# Tuning a nanobody against a fungal sulfur carrier

A loop proline, cradled by the nanobody's CDR2, is the landmark of this site on the molybdopterin synthase sulfur carrier subunit from Pezizomycotina. Every structure and binding effect described here is computed, not measured.

Target sequence: MSTSTTFQIHYFASASTYTGKQTERLPAPLPLPQLFDTLESMYPGIKEKVLTSCGVSLGDEYVDVEADIQVMIHPGDEVAVIPPVSSG

Starting nanobody: EVQLVESGGGLVQPGGSLRLSCAASGFTSPIDIMGWFRQAPGQEREFVALINVPVGAADYSDSAKGRFTISRDNAKNTVYLQMNSLKPEDTGVYFCAAFSLAEVEEDETEFKYWGQGTQVTVSS

Numbering runs sequentially along each chain, not by an antibody scheme, and residues belong to the binder unless marked as the target's. The landmark is target P29, initially met by binder N52, A57 and D59. Each design modifies the baseline, meaning the best design so far.

## L101F

Q: What happens when L101 in CDR3 becomes phenylalanine?

A: The change is predicted to diminish binding sharply. L101 rests against target P27, whereas the variant cannot be placed reliably. The ring may be too bulky.

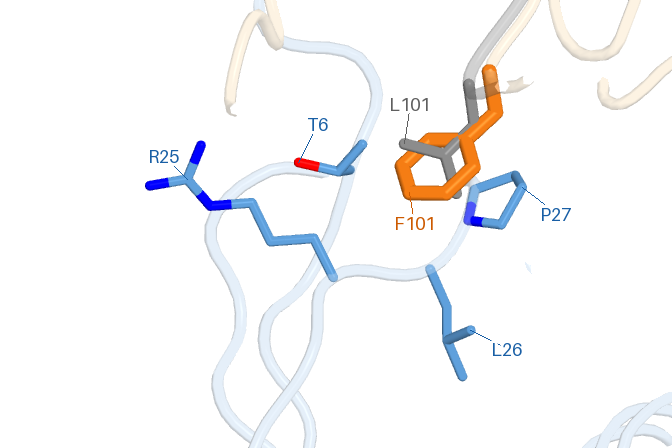
L101F near target R25 and P27, with the old side chain gray, the new one orange and target residues blue. Here and below, any dashes link polar atoms that lie close in one sampled model; the text goes by what most predictions agree on, which may be fewer bonds.

## F99W+T109L

Q: How does CDR3 respond to F99W+T109L?

A: The pair is computed to be highly unfavorable. F99 lies against target T5 and T6, while binder T109 touches target R25 and hydrogen-bonds through its backbone to target T5. No dependable complex emerges to show which change is responsible.

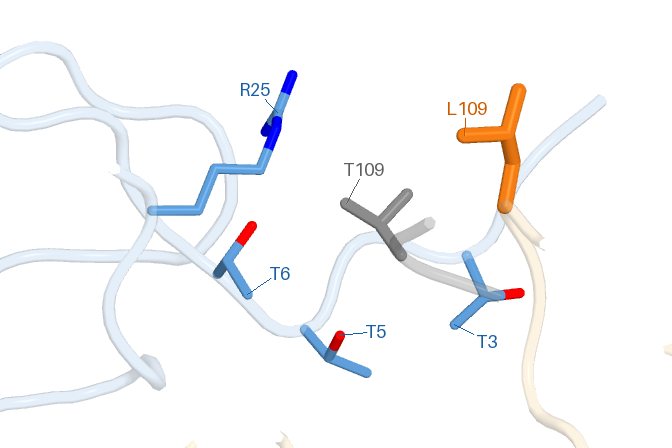
T109L overlaid on the baseline pose, beside target T5, T6 and R25.

## I33V

Q: What does removing one carbon with I33V do in CDR1?

A: It is predicted to boost binding, and V33 enters the baseline. Valine keeps isoleucine's contacts with target T5 and P27 but releases target A28, while framework F47 reaches target T3. A smaller side chain may let the nanobody settle more comfortably.

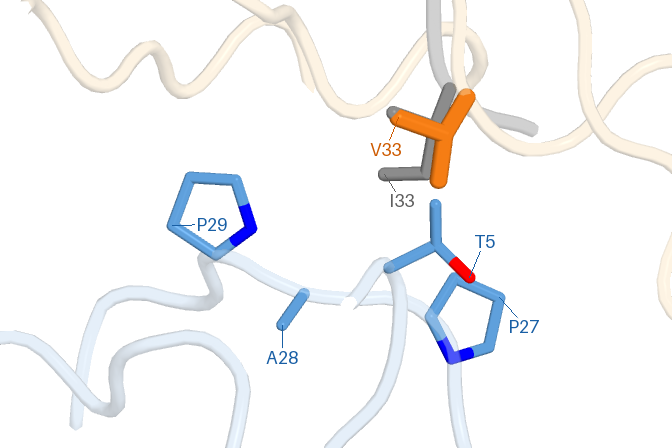
I33V among target T5, P27, A28 and P29.

## F99Y+E106D+T109E

Q: How does F99Y+E106D+T109E fare?

A: It is computed to be unfavorable. Y99 keeps the ring's contacts, and D106 loses a faint touch on target R25. E109 gains a salt bridge to that arginine and a hydrogen bond to target S4, but loses the backbone-to-backbone bond with target T5. That loss may outweigh the gains, though no change is isolated.

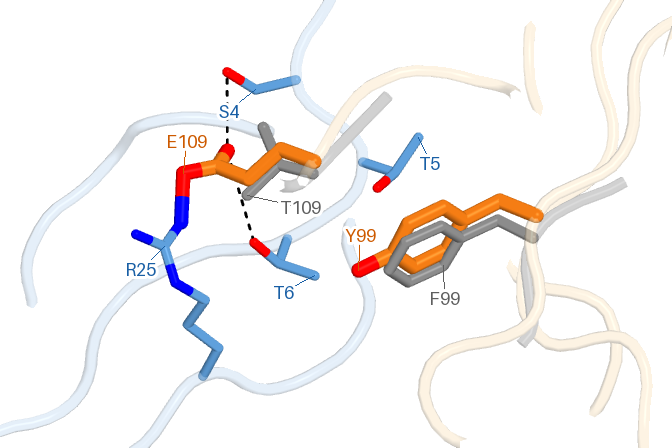
T109E and F99Y with target S4, T5, T6 and R25.

## A57G

Q: What follows when A57G removes a methyl group from CDR2?

A: Predicted binding is essentially unchanged, so A57 stays. Glycine only grazes target P29, P31 and M72, where alanine nestles. Binder V55 gains contact with target Q34 while binder V33 loses target T5, perhaps an even trade overall.

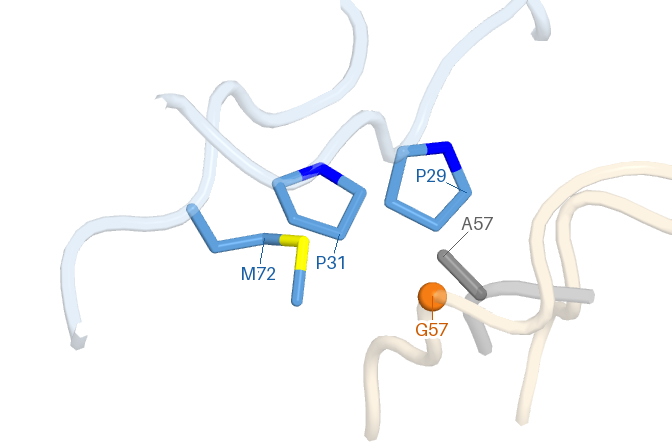
A57G beside target P29, P31 and M72.

## V104S+E108D

Q: What does V104S+E108D do in CDR3?

A: The pair is computed to be favorable, and both changes are carried forward. Neither position steadily touches the target before or after, although T109 gains contact with target T6. An effect on loop shape is plausible, but direct contacts do not explain the result.

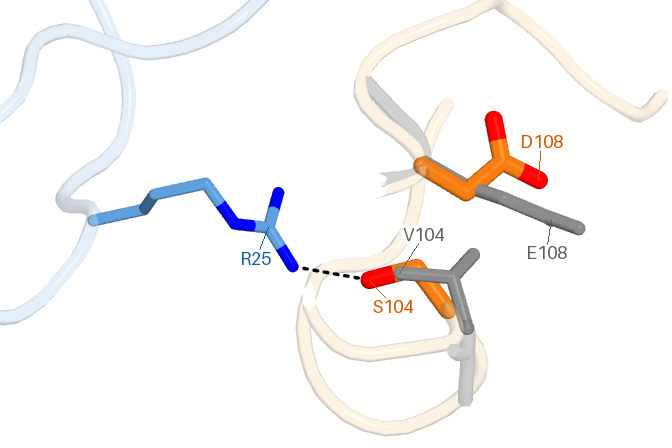
V104S and E108D near target R25.

## E105D

Q: Does shortening an acidic side chain with E105D matter?

A: The change is computed to be roughly neutral and is not kept. Neither acid holds a steady target contact, and T109 loses its touch on target T6.

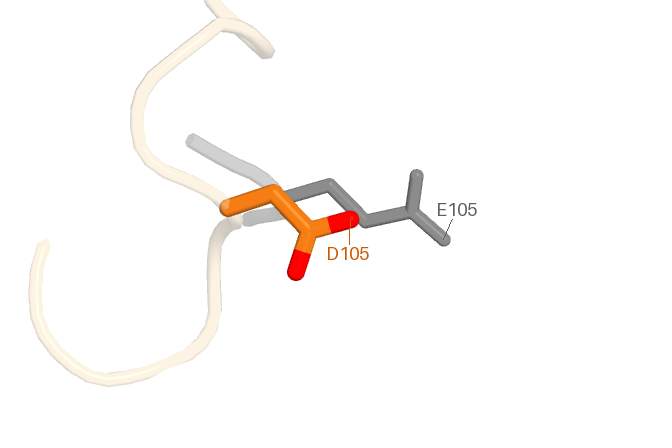
E105D, with no target residue close enough to draw.

## L50I+D59S+F111I

Q: What comes of combining L50I+D59S+F111I?

A: This design is predicted to diminish binding greatly. I50 still meets target P29 and P75, but S59 loses its packing and hydrogen bond with target H74. Binder I111 leaves target T5, and binder T109 loses its backbone bonds to that threonine. The cost may arise in both CDR2 and CDR3.

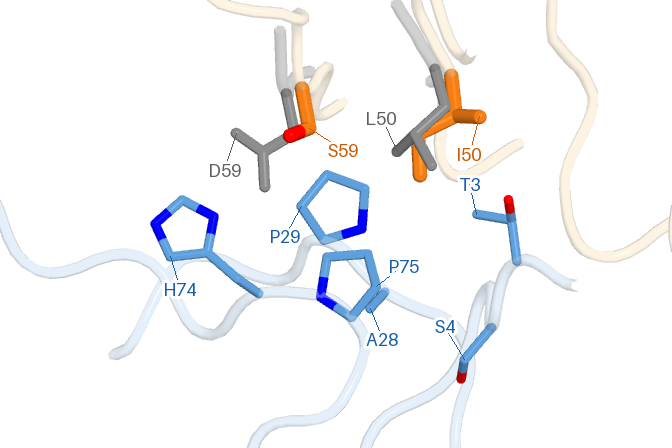
L50I and D59S near target P29, H74 and P75.

## L101T

Q: How does the smaller, more polar side chain of L101T perform?

A: Threonine is computed to be unfavorable. It hardly reaches target P27, suggesting that leucine's length is needed to cover the nonpolar proline ring.

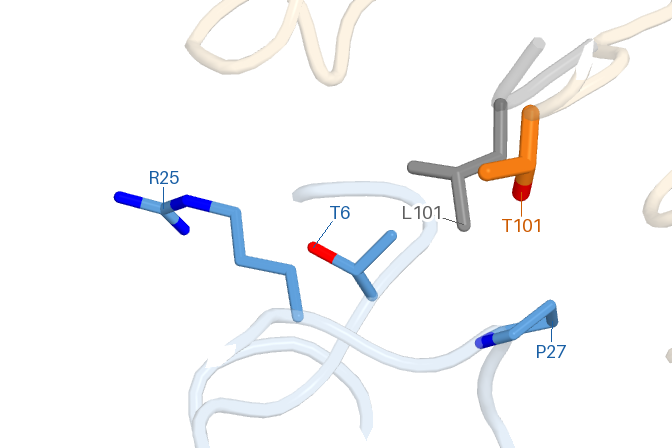
L101T with target T6, R25 and P27.

## L101W

Q: What about L101W at the same position?

A: Tryptophan is predicted to diminish binding severely. Leucine's fit against target P27 gives way to a complex too uncertain to interpret. Alongside phenylalanine and threonine, this suggests a preference for a medium-sized aliphatic side chain.

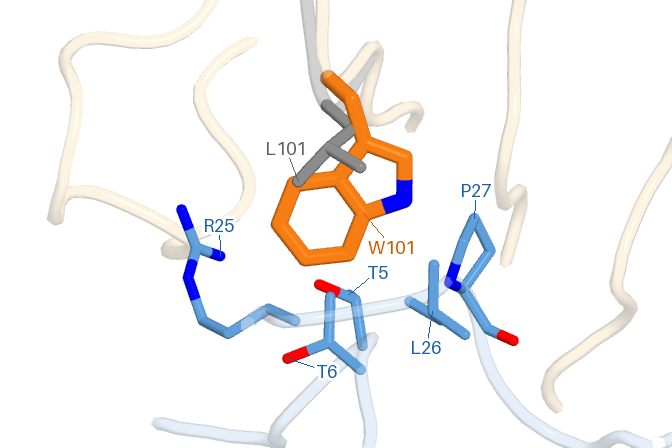
L101W overlaid on the baseline pose, near target R25, L26 and P27.

## D32W+S104D

Q: Where does D32W+S104D lead?

A: The combination is computed to be strongly unfavorable. In the baseline, D32 in CDR1 leans on target P27, and binder S104 has no steady target partner. The variant has no trustworthy placement, so crowding by tryptophan is only a guess.

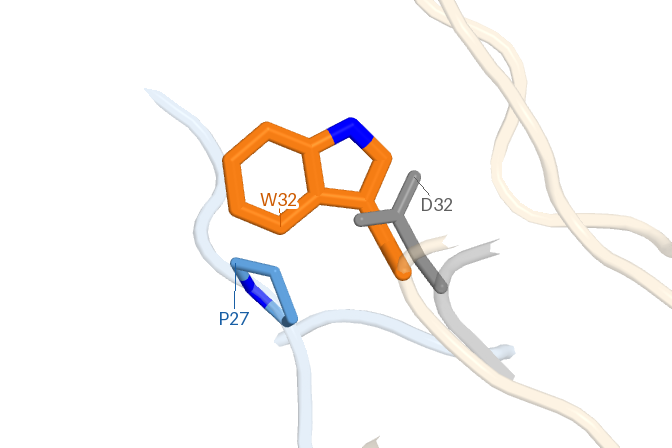
D32W beside target P27.

## V33T+E106Q+F111L

Q: How does V33T+E106Q+F111L compare with the baseline?

A: It is predicted to diminish binding. T33 still touches target T5, but binder L111 does not, and Q106 drops a marginal contact with target R25. Despite new packing by binder L50 and L101, the backbone pairing of T109 with target T5 disappears again, a possible cause.

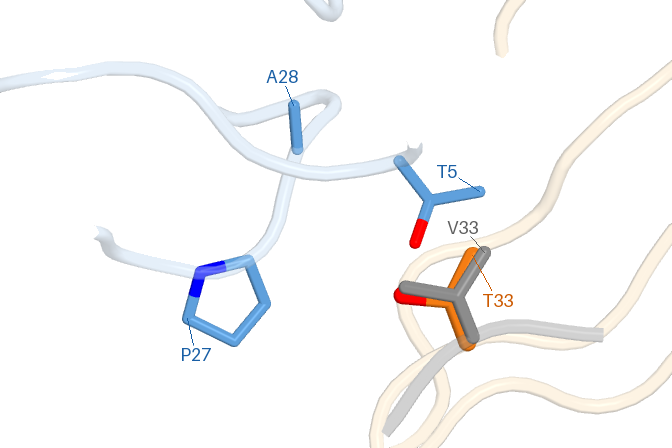
V33T near target T5, P27 and A28.

## L101T+E110D

Q: What happens when L101T is joined by E110D?

A: Together they are computed to be very unfavorable. T101 again only brushes target P27, while binder D110 keeps a faint touch on target S2 and loses one on target T3. Since L101T alone costs less, E110D appears to add a penalty that these slight contacts hardly explain.

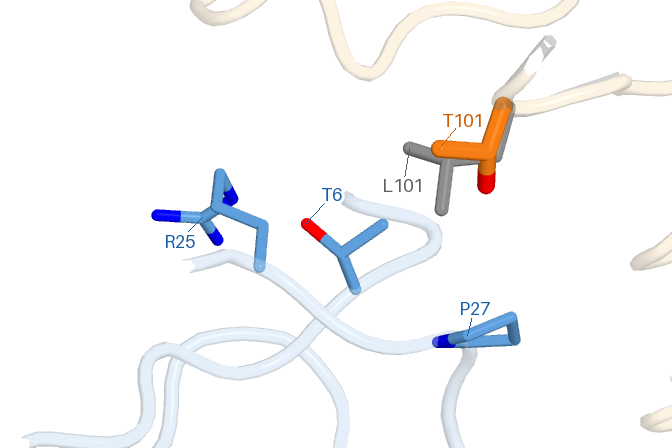
L101T beside target T6, R25 and P27.

## E105D+T109D+K112Q

Q: What is the effect of E105D+T109D+K112Q in CDR3?

A: The trio is predicted to boost binding and becomes the baseline. D109 gives up packing against target R25, but preserves the backbone bonds to target T5 and adds hydrogen bonds to target S4, T6 and the T5 backbone. A short carboxylate suits this hydroxyl-rich stretch.

The backbone of binder D105 now bonds to target R25, while position 112 still has no steady contact. E105D alone is neutral, so T109D is a plausible contributor, though it is not isolated.

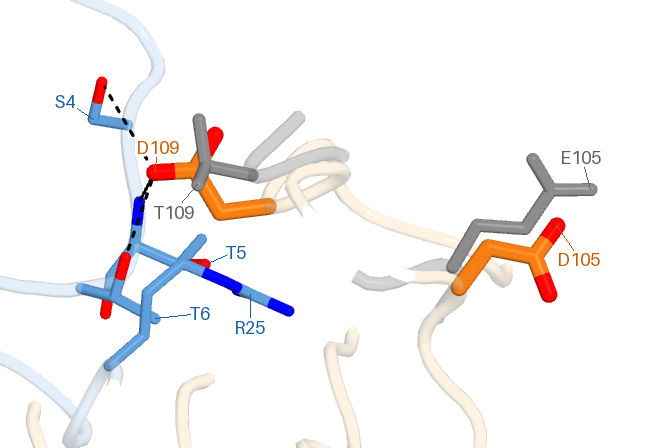
T109D and E105D with target S4, T5, T6 and R25.

## P54V+D105E+D109T

Q: What if P54V accompanies the reversions D105E+D109T?

A: The result is computed to be unfavorable. Position 54 stays off the target, and E105 keeps the backbone bond to target R25. Binder T109 lacks aspartate's extra hydrogen bonds, and N52 loses its bond to the backbone of target P27. This supports a role for D109 without proving it.

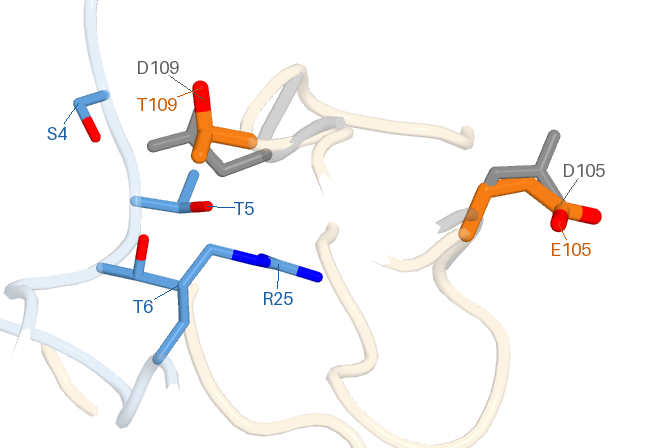
D109T and D105E near target S4, T5, T6 and R25.

## N52I+D59A

Q: How does CDR2 take the nonpolar pair N52I+D59A?

A: These changes are predicted to diminish binding steeply. N52 hydrogen-bonds to the backbone of target P27 and P29, and binder D59 to target H74. Neither new side chain can form such bonds, which may be why no convincing bound arrangement appears.

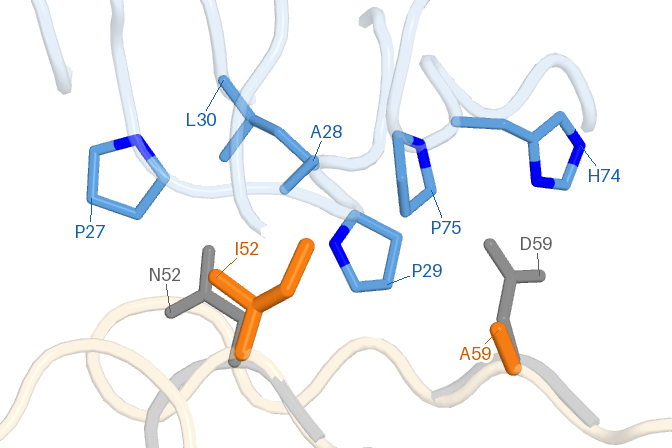
N52I and D59A overlaid on the baseline pose, near target P27, P29 and H74.

## D107K

Q: What does reversing a charge with D107K do?

A: Computed binding stays about level, and D107 is retained. Either side chain merely skims target R25, probably too loosely for the charge to matter.

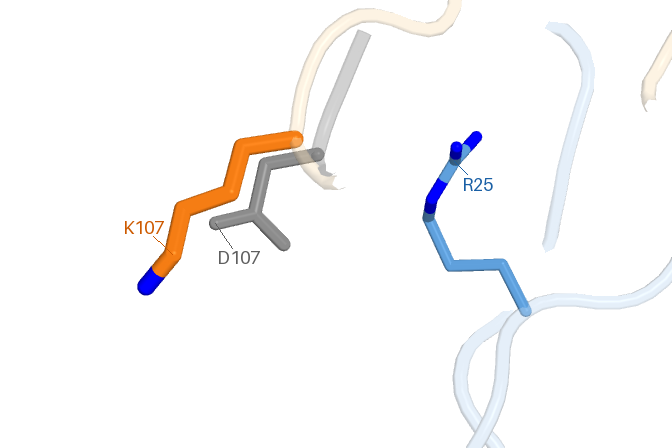
D107K near target R25.

## A58V+F111A

Q: How does A58V+F111A turn out?

A: It is predicted to diminish binding. V58 remains peripheral, grazing target P29 and M72, while binder A111 cannot cover target T5 as phenylalanine does. Other contacts shift both ways, including loss of the N52 bond to target P27, so the missing ring may be only part of the cause.

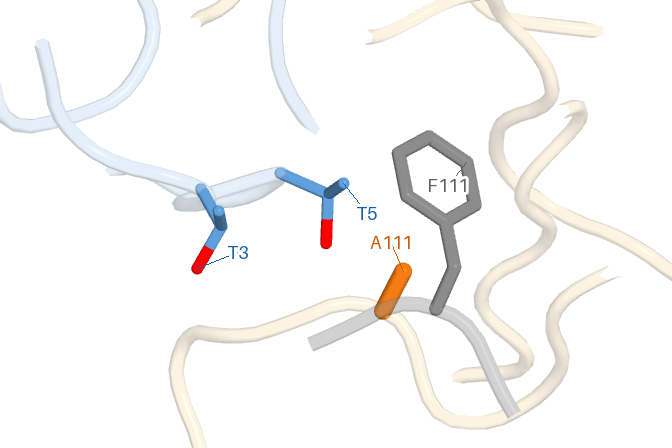
F111A beside target T3 and T5.

## S104W

Q: What happens when S104W places a large ring in CDR3?

A: The change is computed to be markedly unfavorable. In the current baseline, S104 hydrogen-bonds to target R25, whereas tryptophan only leans on it. Binder L101 and D105 lose their contacts with that arginine, and N52 its bond to target P27, suggesting that the bulk disturbs a wider network.

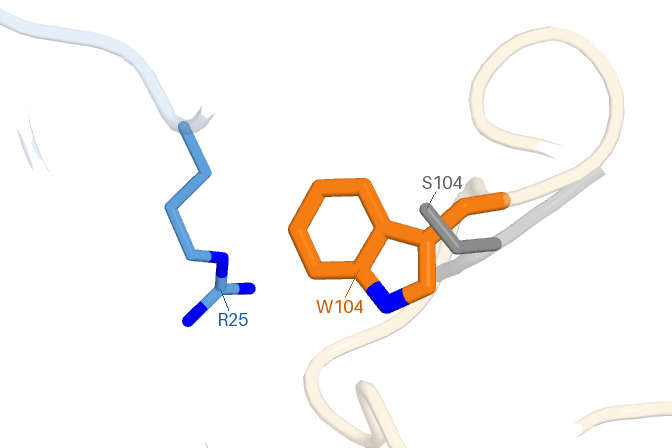
S104W beside target R25.

## The final design

The best design carries I33V+V104S+E105D+E108D+T109D+K112Q. Together these changes are predicted to boost binding greatly over the start, with a confidently modelled interface.

Final sequence: EVQLVESGGGLVQPGGSLRLSCAASGFTSPIDVMGWFRQAPGQEREFVALINVPVGAADYSDSAKGRFTISRDNAKNTVYLQMNSLKPEDTGVYFCAAFSLAESDEDDDEFQYWGQGTQVTVSS

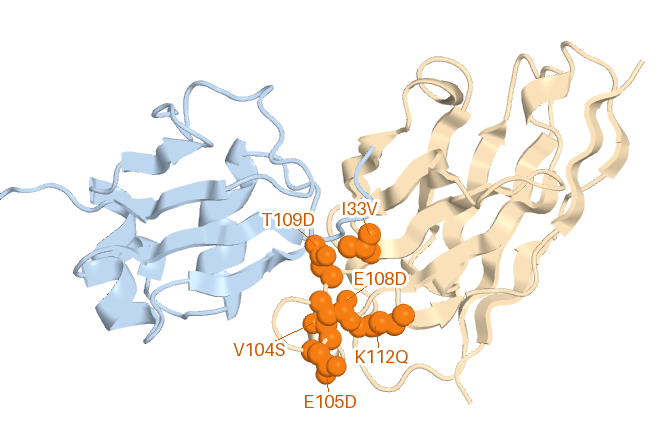
The whole final complex, with the target pale blue, the binder pale orange and side chains that differ from the start as orange spheres.

## What this target wants

Around target P27 and P29, the predictions favor compact nonpolar packing from binder V33 and L101, together with polar anchors: N52 for the target backbone and D59 for target H74.

Along target S4, T5 and T6, they favor aspartate at binder position 109 with its backbone pairing intact, flanked by phenylalanines at 99 and 111. Near target R25, they favor a small hydrogen-bonding serine at 104, with the backbone of 105 also in reach.

They disfavor aromatic rings or threonine at 101 and tryptophan at 104. Designs that replace F111 or strip the CDR2 hydrogen bonds also fare poorly, although that evidence comes only from combined changes.